Student: The surface this antibody Fv covers is a mostly helical patch, with a short loop, on a phage regulatory protein from Bacillota. It mixes charged side chains with hydrophobic ones.

The target sequence is: MGDVELRKLRTKLGYTQETLGERIGVEQPYISRLENGEIEFMTIGKLKKLSHALQVHPVKLLEILLKEERKGKKNGCL

The starting antibody is: VH: QVQLVQSGAEVKKPGASVKVSCKGSGYTFTDNAIHWVRQAPGQRLEWIGEIFTYSGKAKYNQKFKGRVTLTVDISASTAYMELSSLRSEDTAVYYCARPIDYDTERSTEIWGQGTLVTVSS VL: DVVMTQSPLSLPVTPGEPASISCRSSQSLEVGKDINFLNWYLQKPGQSPQLLIYGASNRVSGVPDRFSGSGSGTDFTLKISRVEAEDVGVYYCMQFLQMPFTFGQGTKVEIK

A model of the two together, with the target as the first chain:
């Protein structure tokens, strides 16, 4: 799998997974799971915090996360 | 009303320091960052840095080479920018701004009124 | 640093006529598809900047619909379909993808 859109966004904005997690009150594995398409555990509250940290509208961010989920399902699950 | 209100104009000599305050009201201060931007006379806007008000962690434009310090006082809903070792080219209007906040009914970016800092001998 | 270049730098317009301002970045501001880290601001005489357009094309609440933004990647445009007297001032584009965040030179729009 090539570069994922969420990972590109995070790294371009100067975050590590750890520092982004710190910004929104989660641990590094939380961010790693999101970047791998595991989004079902995310709350609306975390989505809002993540949207402010990444400076992207929450609706657009949700689109990104759903795309990552589809990629994860396509690559490894049915 | 959502507002950012800044401290008044300052006149400083070269080598001194200045500390500009930016008080937020009408919103939850810890929900977003505060950015600092300056504009020298007749020049474009220049980004200085940002501070995440929840954590107090800041990021800086490296141009300022550690001369700038951003801080927050959450209990006073106030952000501060301190610029040290002032030079005449630091003469500018200094602005604070809160990025667009999608949690409000009016999704917009809020700017302070600006603080003129004049550095002259 | 990402260099932002605006054109024209001065734009005298007759009231009621359209205006168009170009902004070019030295690096792409697009991440993934359809996410562009480009804002447009208006600074009216004696005032703080105000955000008009975020993410290249999204009009901020309360901004008149005569303002529109378009473009992606490295080339962006702000259009005013019919300029009004209250639209005078300096327009800036700004990138907020790569630190330090950087602004264009500004385009001074004035009524002739």
């Amino acid at each position: 799998m090539g570069d994922v859109e969420l990972r590109k966004l995070r790294t371009k904005l100067g975050y590590t997974q750890e520092t982004l997690g710190e910004r929104i009150g989660v641990e590094q594995p939380y961010i790693s799971r999101l970047e791998n398409g595991e989004i079902e555990f995310m709350t609306i509250g975390k989505l809002k915090k993540l949207s402010h940290a990444l400076q992207v509208h929450p609706v657009k961010l949700l689109e990104i996360l759903l795309k990552e989920e589809r990629k994860g399902k396509k690559n490894g699950c049915l | 009303q959502v507002q950012l209100v800044q401290s008044g104009a300052e006149v400083k000599k070269p080598g001194a320091s200045v500390k500009v305050s930016c008080k937020g009201s009408g919103y939850t201060f810890t929900d977003n960052a505060i950015h600092w931007v300056r504009q020298a006379p007749g020049q474009r806007l220049e980004w200085i840095g940002e501070i995440f008000t929840y954590s107090g962690k800041a990021k800086y434009n490296q141009k300022f080479k550690g001369r700038v310090t951003l801080t927050v006082d959450i209990s006073a809903s106030t952000a501060y920018m301190e610029l040290s070792s002032l030079r005449s080219e630091d003469t500018a209007v200094y602005y604070c701004a809160r990025p667009i906040d999608y949690d409000t009914e009016r999704s917009t970016e809020i700017w302070g009124q600006g603080t003129l800092v004049t550095v002259s001998s | 640093d990402v260099v932002m270049t605006q054109s024209p730098l001065s734009l005298p317009v007759t009231p009621g006529e359209p205006a168009s301002i170009s902004c070019r970045s030295s690096q792409s501001l697009e991440v993934g598809k359809d996410i562009n880290f480009l804002n447009w601001y208006l600074q009216k005489p004696g005032q703080s900047p105000q955000l008009l357009i975020y993410g290249a094309s999204n009009r901020v609440s309360g901004v008149p619909d005569r303002f529109s933004g378009s473009g992606s990647g490295t080339d962006f445009t702000l259009k005013i379909s019919r300029v009004e007297a209250e639209d005078v001032g300096v327009y800036y584009c700004m990138q907020f993808l790569q630190m330090p965040f950087t602004f264009g030179q500004g385009t001074k729009v004035e009524i002739k």

How should I read the comparisons?

Tutor: Every structure and every verdict on binding comes from a computed model of the interface, not from measurement. Each variant is made from the best design so far, the template, and compared with it. H: and L: mark the antibody's heavy and light chains, each numbered sequentially; residues without a prefix belong to the target.

Student: What does H:Ala33Ser + H:Lys57Asn do?

Tutor: H:Ala33 in CDR-H1 only grazes Arg23, while H:Lys57 in CDR-H2 lies against Glu22 and forms a salt bridge with it. Predicted affinity is far lower, and no reliable pose emerges. Neutral asparagine cannot keep that charge pair, which may contribute, but the two edits cannot be judged separately.

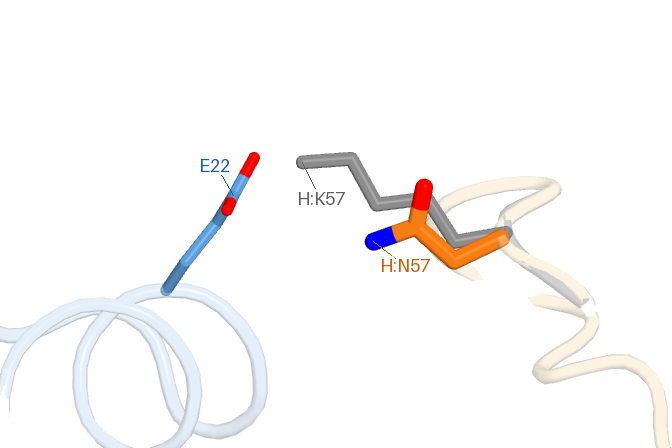
H:Lys57Asn near target Glu22, laid onto the earlier design's pose, with the old side chain gray, the new one orange and the target blue. Here and below, any dashes link polar atoms that lie close in one sampled model; the text counts only contacts that most of the models share.

Student: And L:Ile35Arg + L:Tyr54His?

Tutor: L:Ile35 in CDR-L1 rests against Lys60 and Ile64, and the framework residue L:Tyr54 brushes His57. The pair comes out far behind in the prediction, with no dependable placement on the target. Arginine may put an unwelcome positive charge beside Lys60, though the histidine could also matter.

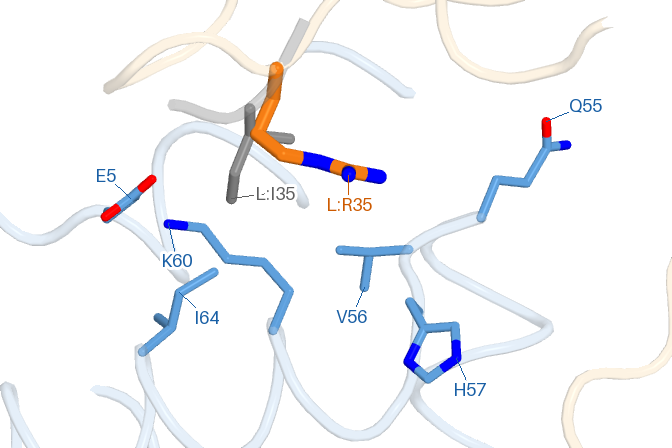
L:Ile35Arg with target residues including His57, Lys60 and Ile64.

Student: What about L:Phe37Met alone?

Tutor: This CDR-L1 ring sits on a hydrophobic patch made of Leu9, Leu13 and Val56. The variant underperforms badly in silico, and its pose is too uncertain to read. Methionine is hydrophobic too, so the patch probably needs something more specific, such as a flat, rigid ring.

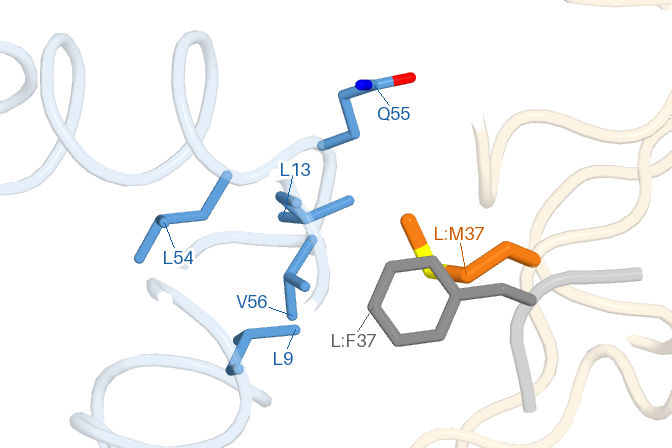
L:Phe37Met with target residues including Leu9, Leu13 and Val56.

Student: How does H:Tyr54Glu fare?

Tutor: H:Tyr54, in CDR-H2, has no lasting contact with the target. Predicted affinity is higher with glutamate, so this becomes the template. The new carboxylate forms a salt bridge with Lys49, while H:Lys57 stops packing against Glu22. The gain could come from the charge pair, or from having a more water-friendly side chain beside a charged surface.

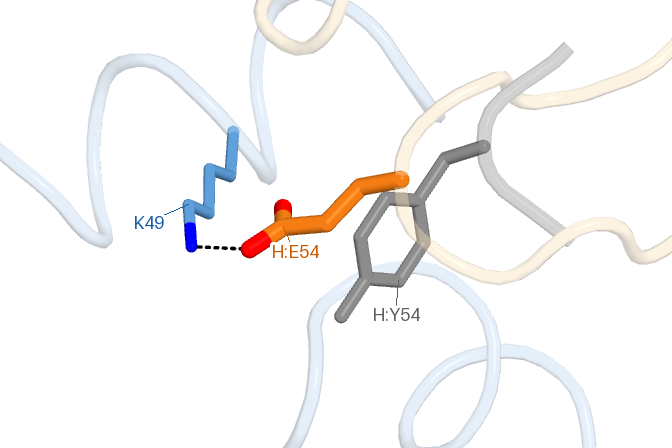
H:Tyr54Glu beside target Lys49.

Student: What happens with H:Asn32Ser + H:Tyr102His?

Tutor: H:Asn32 in CDR-H1 just reaches His52, and H:Tyr102 in CDR-H3 lies across Val56, His57 and Pro58. Together the edits are predicted to destabilize the complex greatly, leaving no trustworthy pose. A smaller, more polar ring may cover that stretch poorly, but the serine's share is unknown.

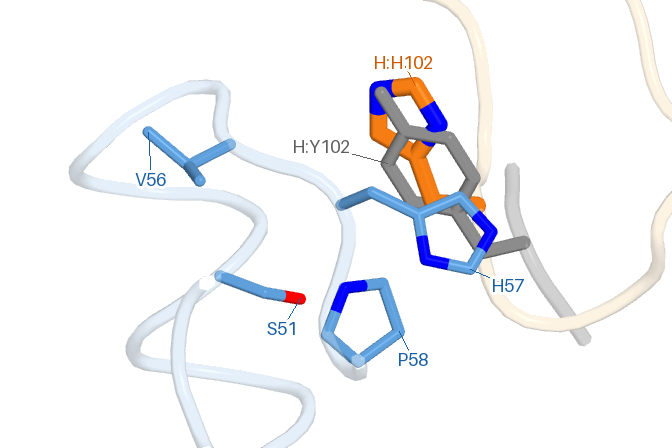
H:Tyr102His with target Ser51, Val56, His57 and Pro58.

Student: And H:Phe52Leu?

Tutor: In the template, this CDR-H2 phenylalanine leans on Arg23. Leucine comes out ahead in the prediction and is carried forward. It still meets Arg23, and the model now shows the salt bridge from H:Lys57 to Glu22 and a contact between L:Ile35 and Leu9. Perhaps the smaller side chain lets the surrounding interface settle more comfortably.

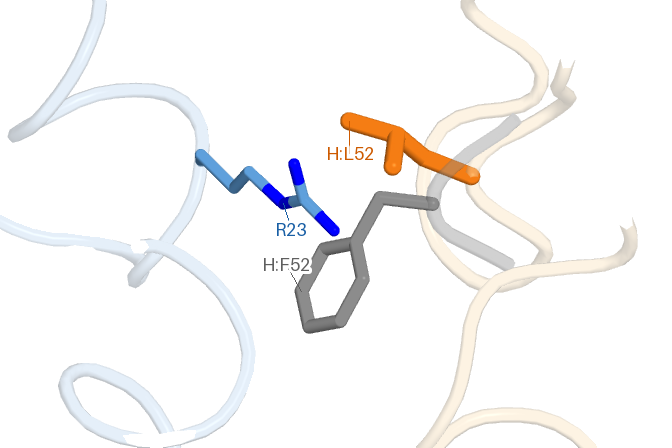
H:Phe52Leu beside target Arg23.

Student: What does H:Glu54Leu do?

Tutor: It replaces the glutamate paired with Lys49, and predicted affinity is much lower. Leucine finds no steady partner. The backbone hydrogen bond from H:Asp31 to His52 disappears, although H:Tyr102 gains one to that histidine and L:Tyr54 settles against His57. A greasy side chain seems poorly suited to this charged neighborhood.

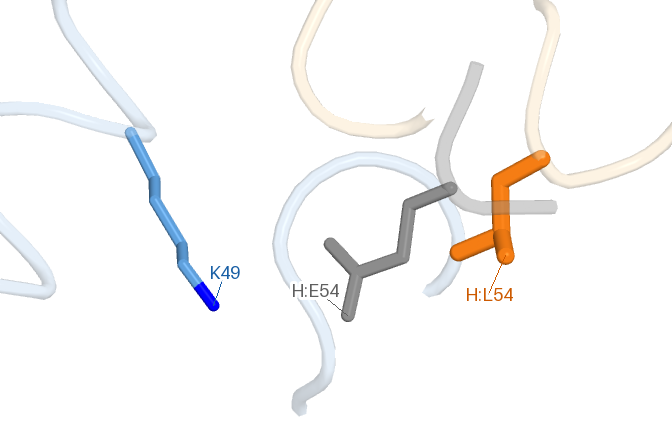
H:Glu54Leu beside target Lys49.

Student: And H:Glu54Gln?

Tutor: The same pairing with Lys49 is at stake. Predicted affinity is about unchanged, and the template keeps glutamate. Glutamine makes no persistent contact, while L:Lys33 gains a backbone hydrogen bond to Glu5. So the salt bridge looks dispensable: what glutamate and glutamine share, unlike leucine or tyrosine, is a flexible, strongly polar side chain.

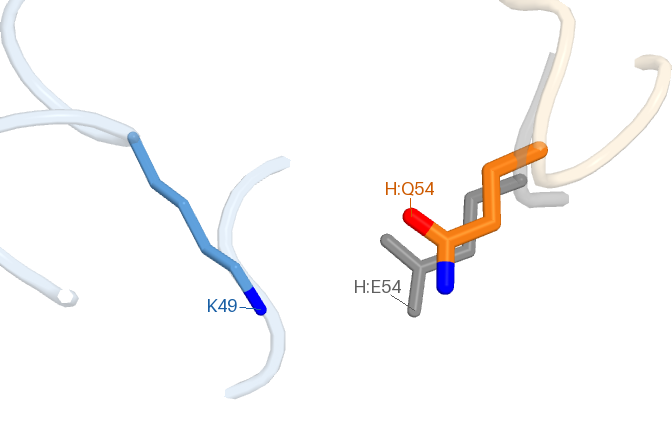
H:Glu54Gln beside target Lys49.

Student: On the light chain, what about L:Tyr54Leu?

Tutor: That framework tyrosine makes only glancing contact with His57. The variant underperforms in silico, and leucine has no stable contact with the target. So faint a contact hardly explains the result; the ring might also support the neighboring antibody loops.

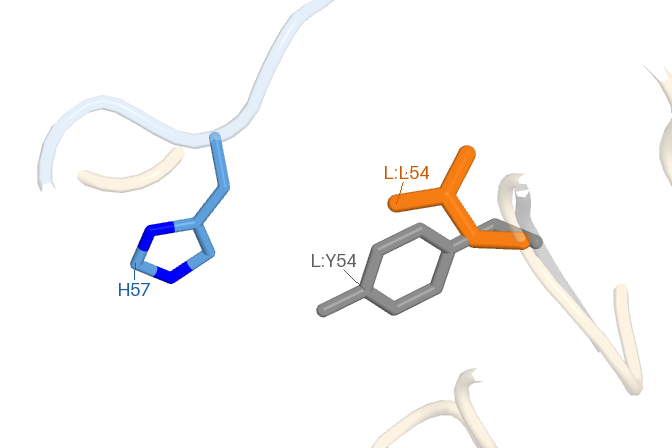
L:Tyr54Leu beside target His57.

Student: How about H:Asp31Gly + L:Tyr54Trp?

Tutor: H:Asp31 in CDR-H1 makes a backbone hydrogen bond to His52, and L:Tyr54 again skims His57. This pair comes out behind in the prediction. Glycine keeps the backbone bond and tryptophan makes fuller contact with His57, but H:Glu54 loses its bridge to Lys49. Since glutamine manages without that bridge, a looser loop or the bulkier ring may be the real cost.

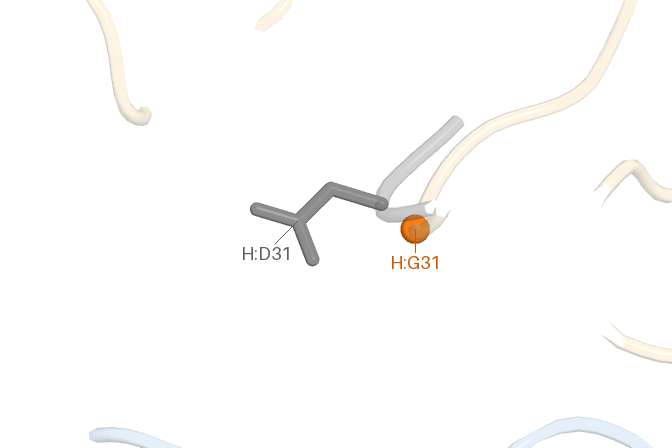
H:Asp31Gly, with no target residue close enough to be drawn.

Student: What does H:Ala33Glu give?

Tutor: The alanine sits just within reach of Arg23. Glutamate there is predicted to destabilize the complex. It does form a salt bridge with Arg23, and H:Tyr102 picks up Gln55. However, three interactions vanish: H:Asp31 with His52, H:Glu54 with Lys49, and L:Ile35 with Leu9. Making room for the longer side chain probably shifts the fit, at a cost the new charge pair cannot repay.

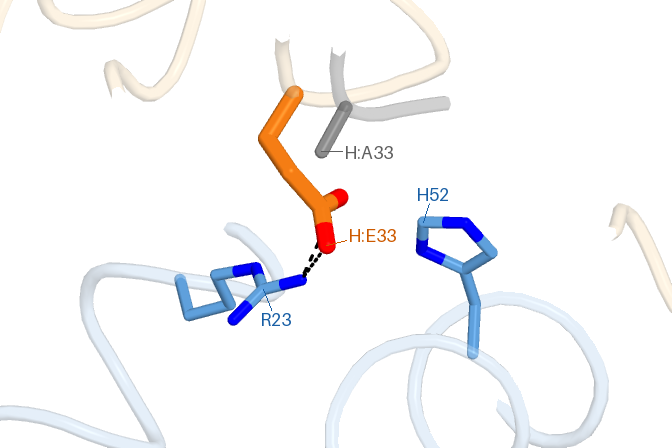
H:Ala33Glu with target Arg23 and His52.

Student: And H:Glu105Tyr + L:Val31Leu?

Tutor: H:Glu105 in CDR-H3 has no regular target partner, whereas L:Val31 in CDR-L1 nestles among Lys8, Leu9 and Lys12. Predicted affinity is far lower, and the model settles on no convincing arrangement. Leucine may be too long for the valine's niche, or tyrosine may disturb CDR-H3.

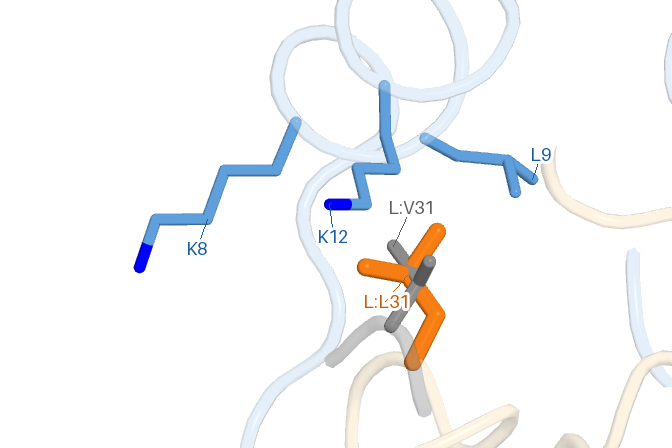
L:Val31Leu with target Lys8, Leu9 and Lys12.

Student: What about L:Phe37Tyr + L:Phe96Thr?

Tutor: In this template L:Phe37 touches Leu9 and Leu13, and L:Phe96 in CDR-L3 rests on Gln55. The variant outperforms the template in silico and replaces it. Tyrosine lies against Leu13 and Gln55 and hydrogen-bonds to the backbone of Leu54. Threonine hydrogen-bonds to Gln55 through both backbone and side chain. Satisfying these polar groups while keeping a ring plausibly helps, though neither edit can take the credit alone.

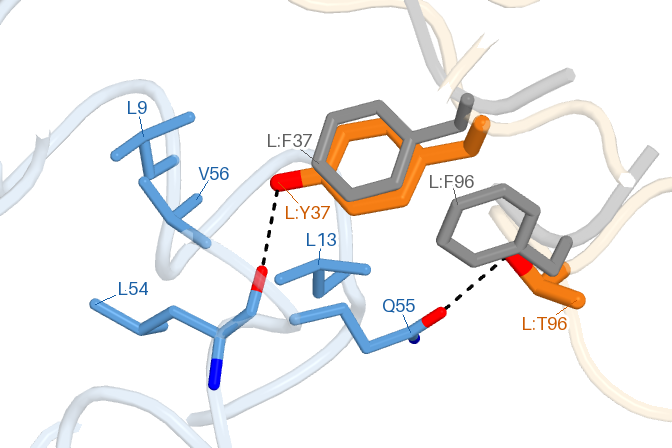
L:Phe37Tyr + L:Phe96Thr with target Leu9, Leu13, Leu54, Gln55 and Val56.

Student: How does H:Tyr102Asn fare?

Tutor: The tyrosine spans Val56, His57 and Pro58. With asparagine, predicted affinity is lower. The shorter side chain still reaches His57 and Pro58 but misses Val56, which suggests that this stretch rewards the broad face of a large ring.

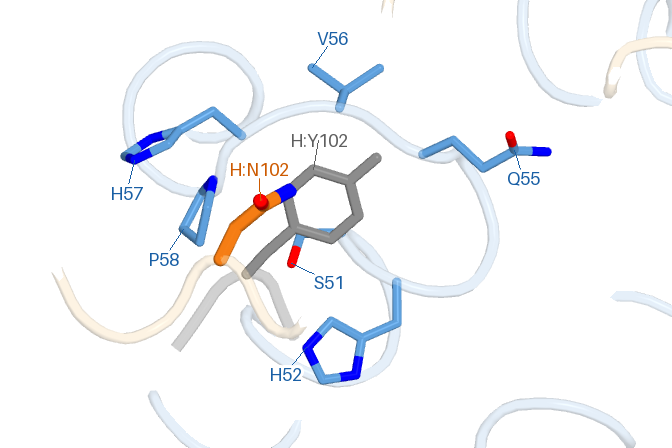
H:Tyr102Asn with target residues including Val56, His57 and Pro58.

Student: And L:Val31Thr?

Tutor: Valine contacts Lys8, Leu9 and Lys12. Threonine comes out behind in the prediction. It keeps Leu9 and Lys12 but loses Lys8, while H:Tyr102 gains a backbone hydrogen bond to His57. The two side chains are similar in shape, so trading a methyl for a hydroxyl is the likely cost. Lysines have long hydrocarbon stems, and a niche between them can favor a nonpolar partner.

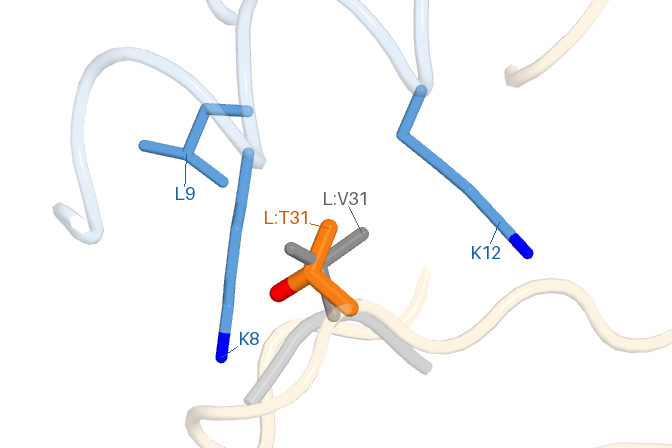
L:Val31Thr with target Lys8, Leu9 and Lys12.

Student: What happens with H:Asn32Leu + H:Tyr102Phe + L:Thr96Ser?

Tutor: H:Asn32 grazes His52, H:Tyr102 covers Val56 through Pro58, and L:Thr96 hydrogen-bonds to Gln55. The combination is predicted to stabilize the complex and becomes the template. Leucine now presses against His52. Phenylalanine keeps the tyrosine's contacts and adds both packing and a backbone hydrogen bond with His52, while serine preserves the bonds to Gln55. A snugger fit around His52 is a reasonable explanation, but no edit is isolated.

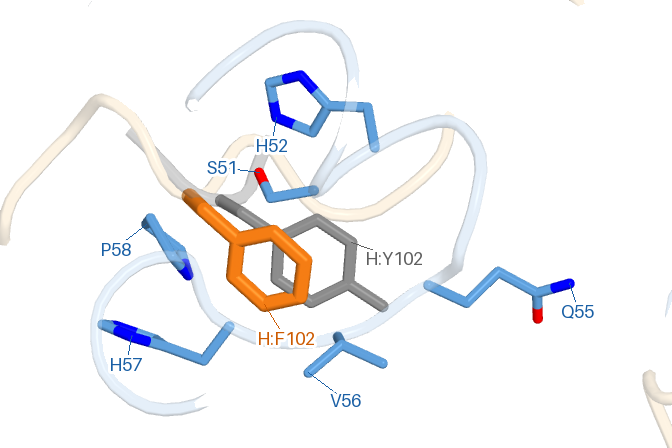
H:Tyr102Phe with target residues including His52, Val56, His57 and Pro58.

Student: And H:Leu32Asn + L:Gly32Asn + L:Tyr37His?

Tutor: H:Leu32 sits against His52, and L:Gly32 in CDR-L1 lightly touches Glu5 and Lys8. L:Tyr37 contacts Leu9, Leu13 and Gln55 and bonds to the Leu54 backbone. This variant underperforms by a wide margin in silico. L:Asn32 packs against Glu5 and Lys8 and hydrogen-bonds to the Glu5 backbone. But L:His37 loses Leu9 and the Leu54 bond, H:Asn32 scarcely reaches His52, and H:Phe102 loses its bond to His52. Those losses together probably outweigh the additions.

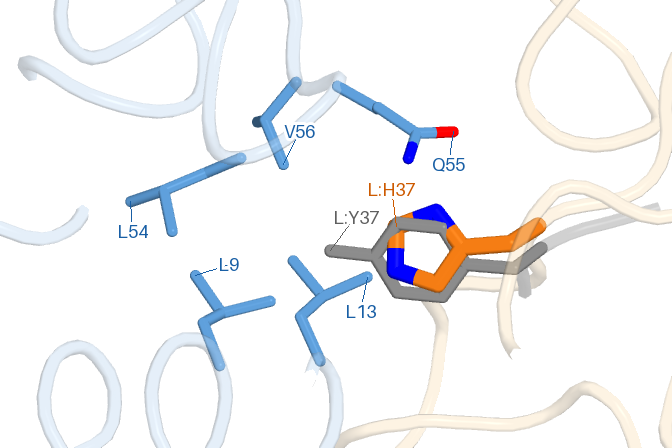
L:Tyr37His with target Leu9, Leu13, Leu54, Gln55 and Val56.

Student: Which design is best overall?

Tutor: It is the template carrying H:Asn32Leu + H:Phe52Leu + H:Tyr54Glu + H:Tyr102Phe + L:Phe37Tyr + L:Phe96Ser relative to the start. Its predicted affinity is far higher than the starting antibody's, and its interface is modelled with confidence.

Its sequence is: VH: QVQLVQSGAEVKKPGASVKVSCKGSGYTFTDLAIHWVRQAPGQRLEWIGEILTESGKAKYNQKFKGRVTLTVDISASTAYMELSSLRSEDTAVYYCARPIDFDTERSTEIWGQGTLVTVSS VL: DVVMTQSPLSLPVTPGEPASISCRSSQSLEVGKDINYLNWYLQKPGQSPQLLIYGASNRVSGVPDRFSGSGSGTDFTLKISRVEAEDVGVYYCMQSLQMPFTFGQGTKVEIK

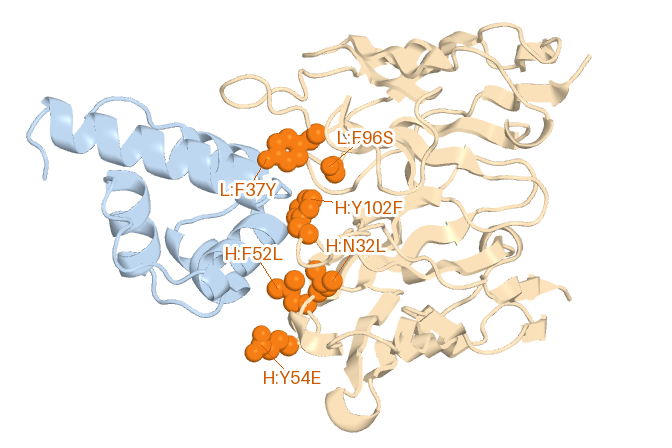
The whole final complex, with the target pale blue, the binder pale orange and the side chains that differ from the start as orange spheres.

Student: So what does this target want from a binder?

Tutor: The predictions favor two aromatic anchors. One is H:Phe102, across His52 and Val56 through Pro58, with H:Leu32 also covering His52. The other is L:Tyr37, on Leu9 and Leu13, with its hydroxyl reaching the Leu54 backbone. Nearby, a small hydroxyl residue such as L:Ser96 suits Gln55. Aliphatic side chains complete the packing: L:Val31 among Lys8, Leu9 and Lys12, L:Ile35 on Leu9 and Lys60, L:Leu97 on Lys12 and Leu13, and H:Leu52 on Arg23.

The favored design also pairs charges: H:Glu50 with Arg23, H:Lys57 with Glu22, H:Asp103 with Lys48, and H:Glu54 with Lys49, although glutamine serves about as well in that last position.

The predictions argue against replacing either anchor with a smaller polar or flexible side chain, making H:Glu54 hydrophobic, making L:Val31 polar, or swapping L:Tyr54 for leucine. They also disfavor glutamate in place of the small H:Ala33, where a new salt bridge comes with losses elsewhere in the interface.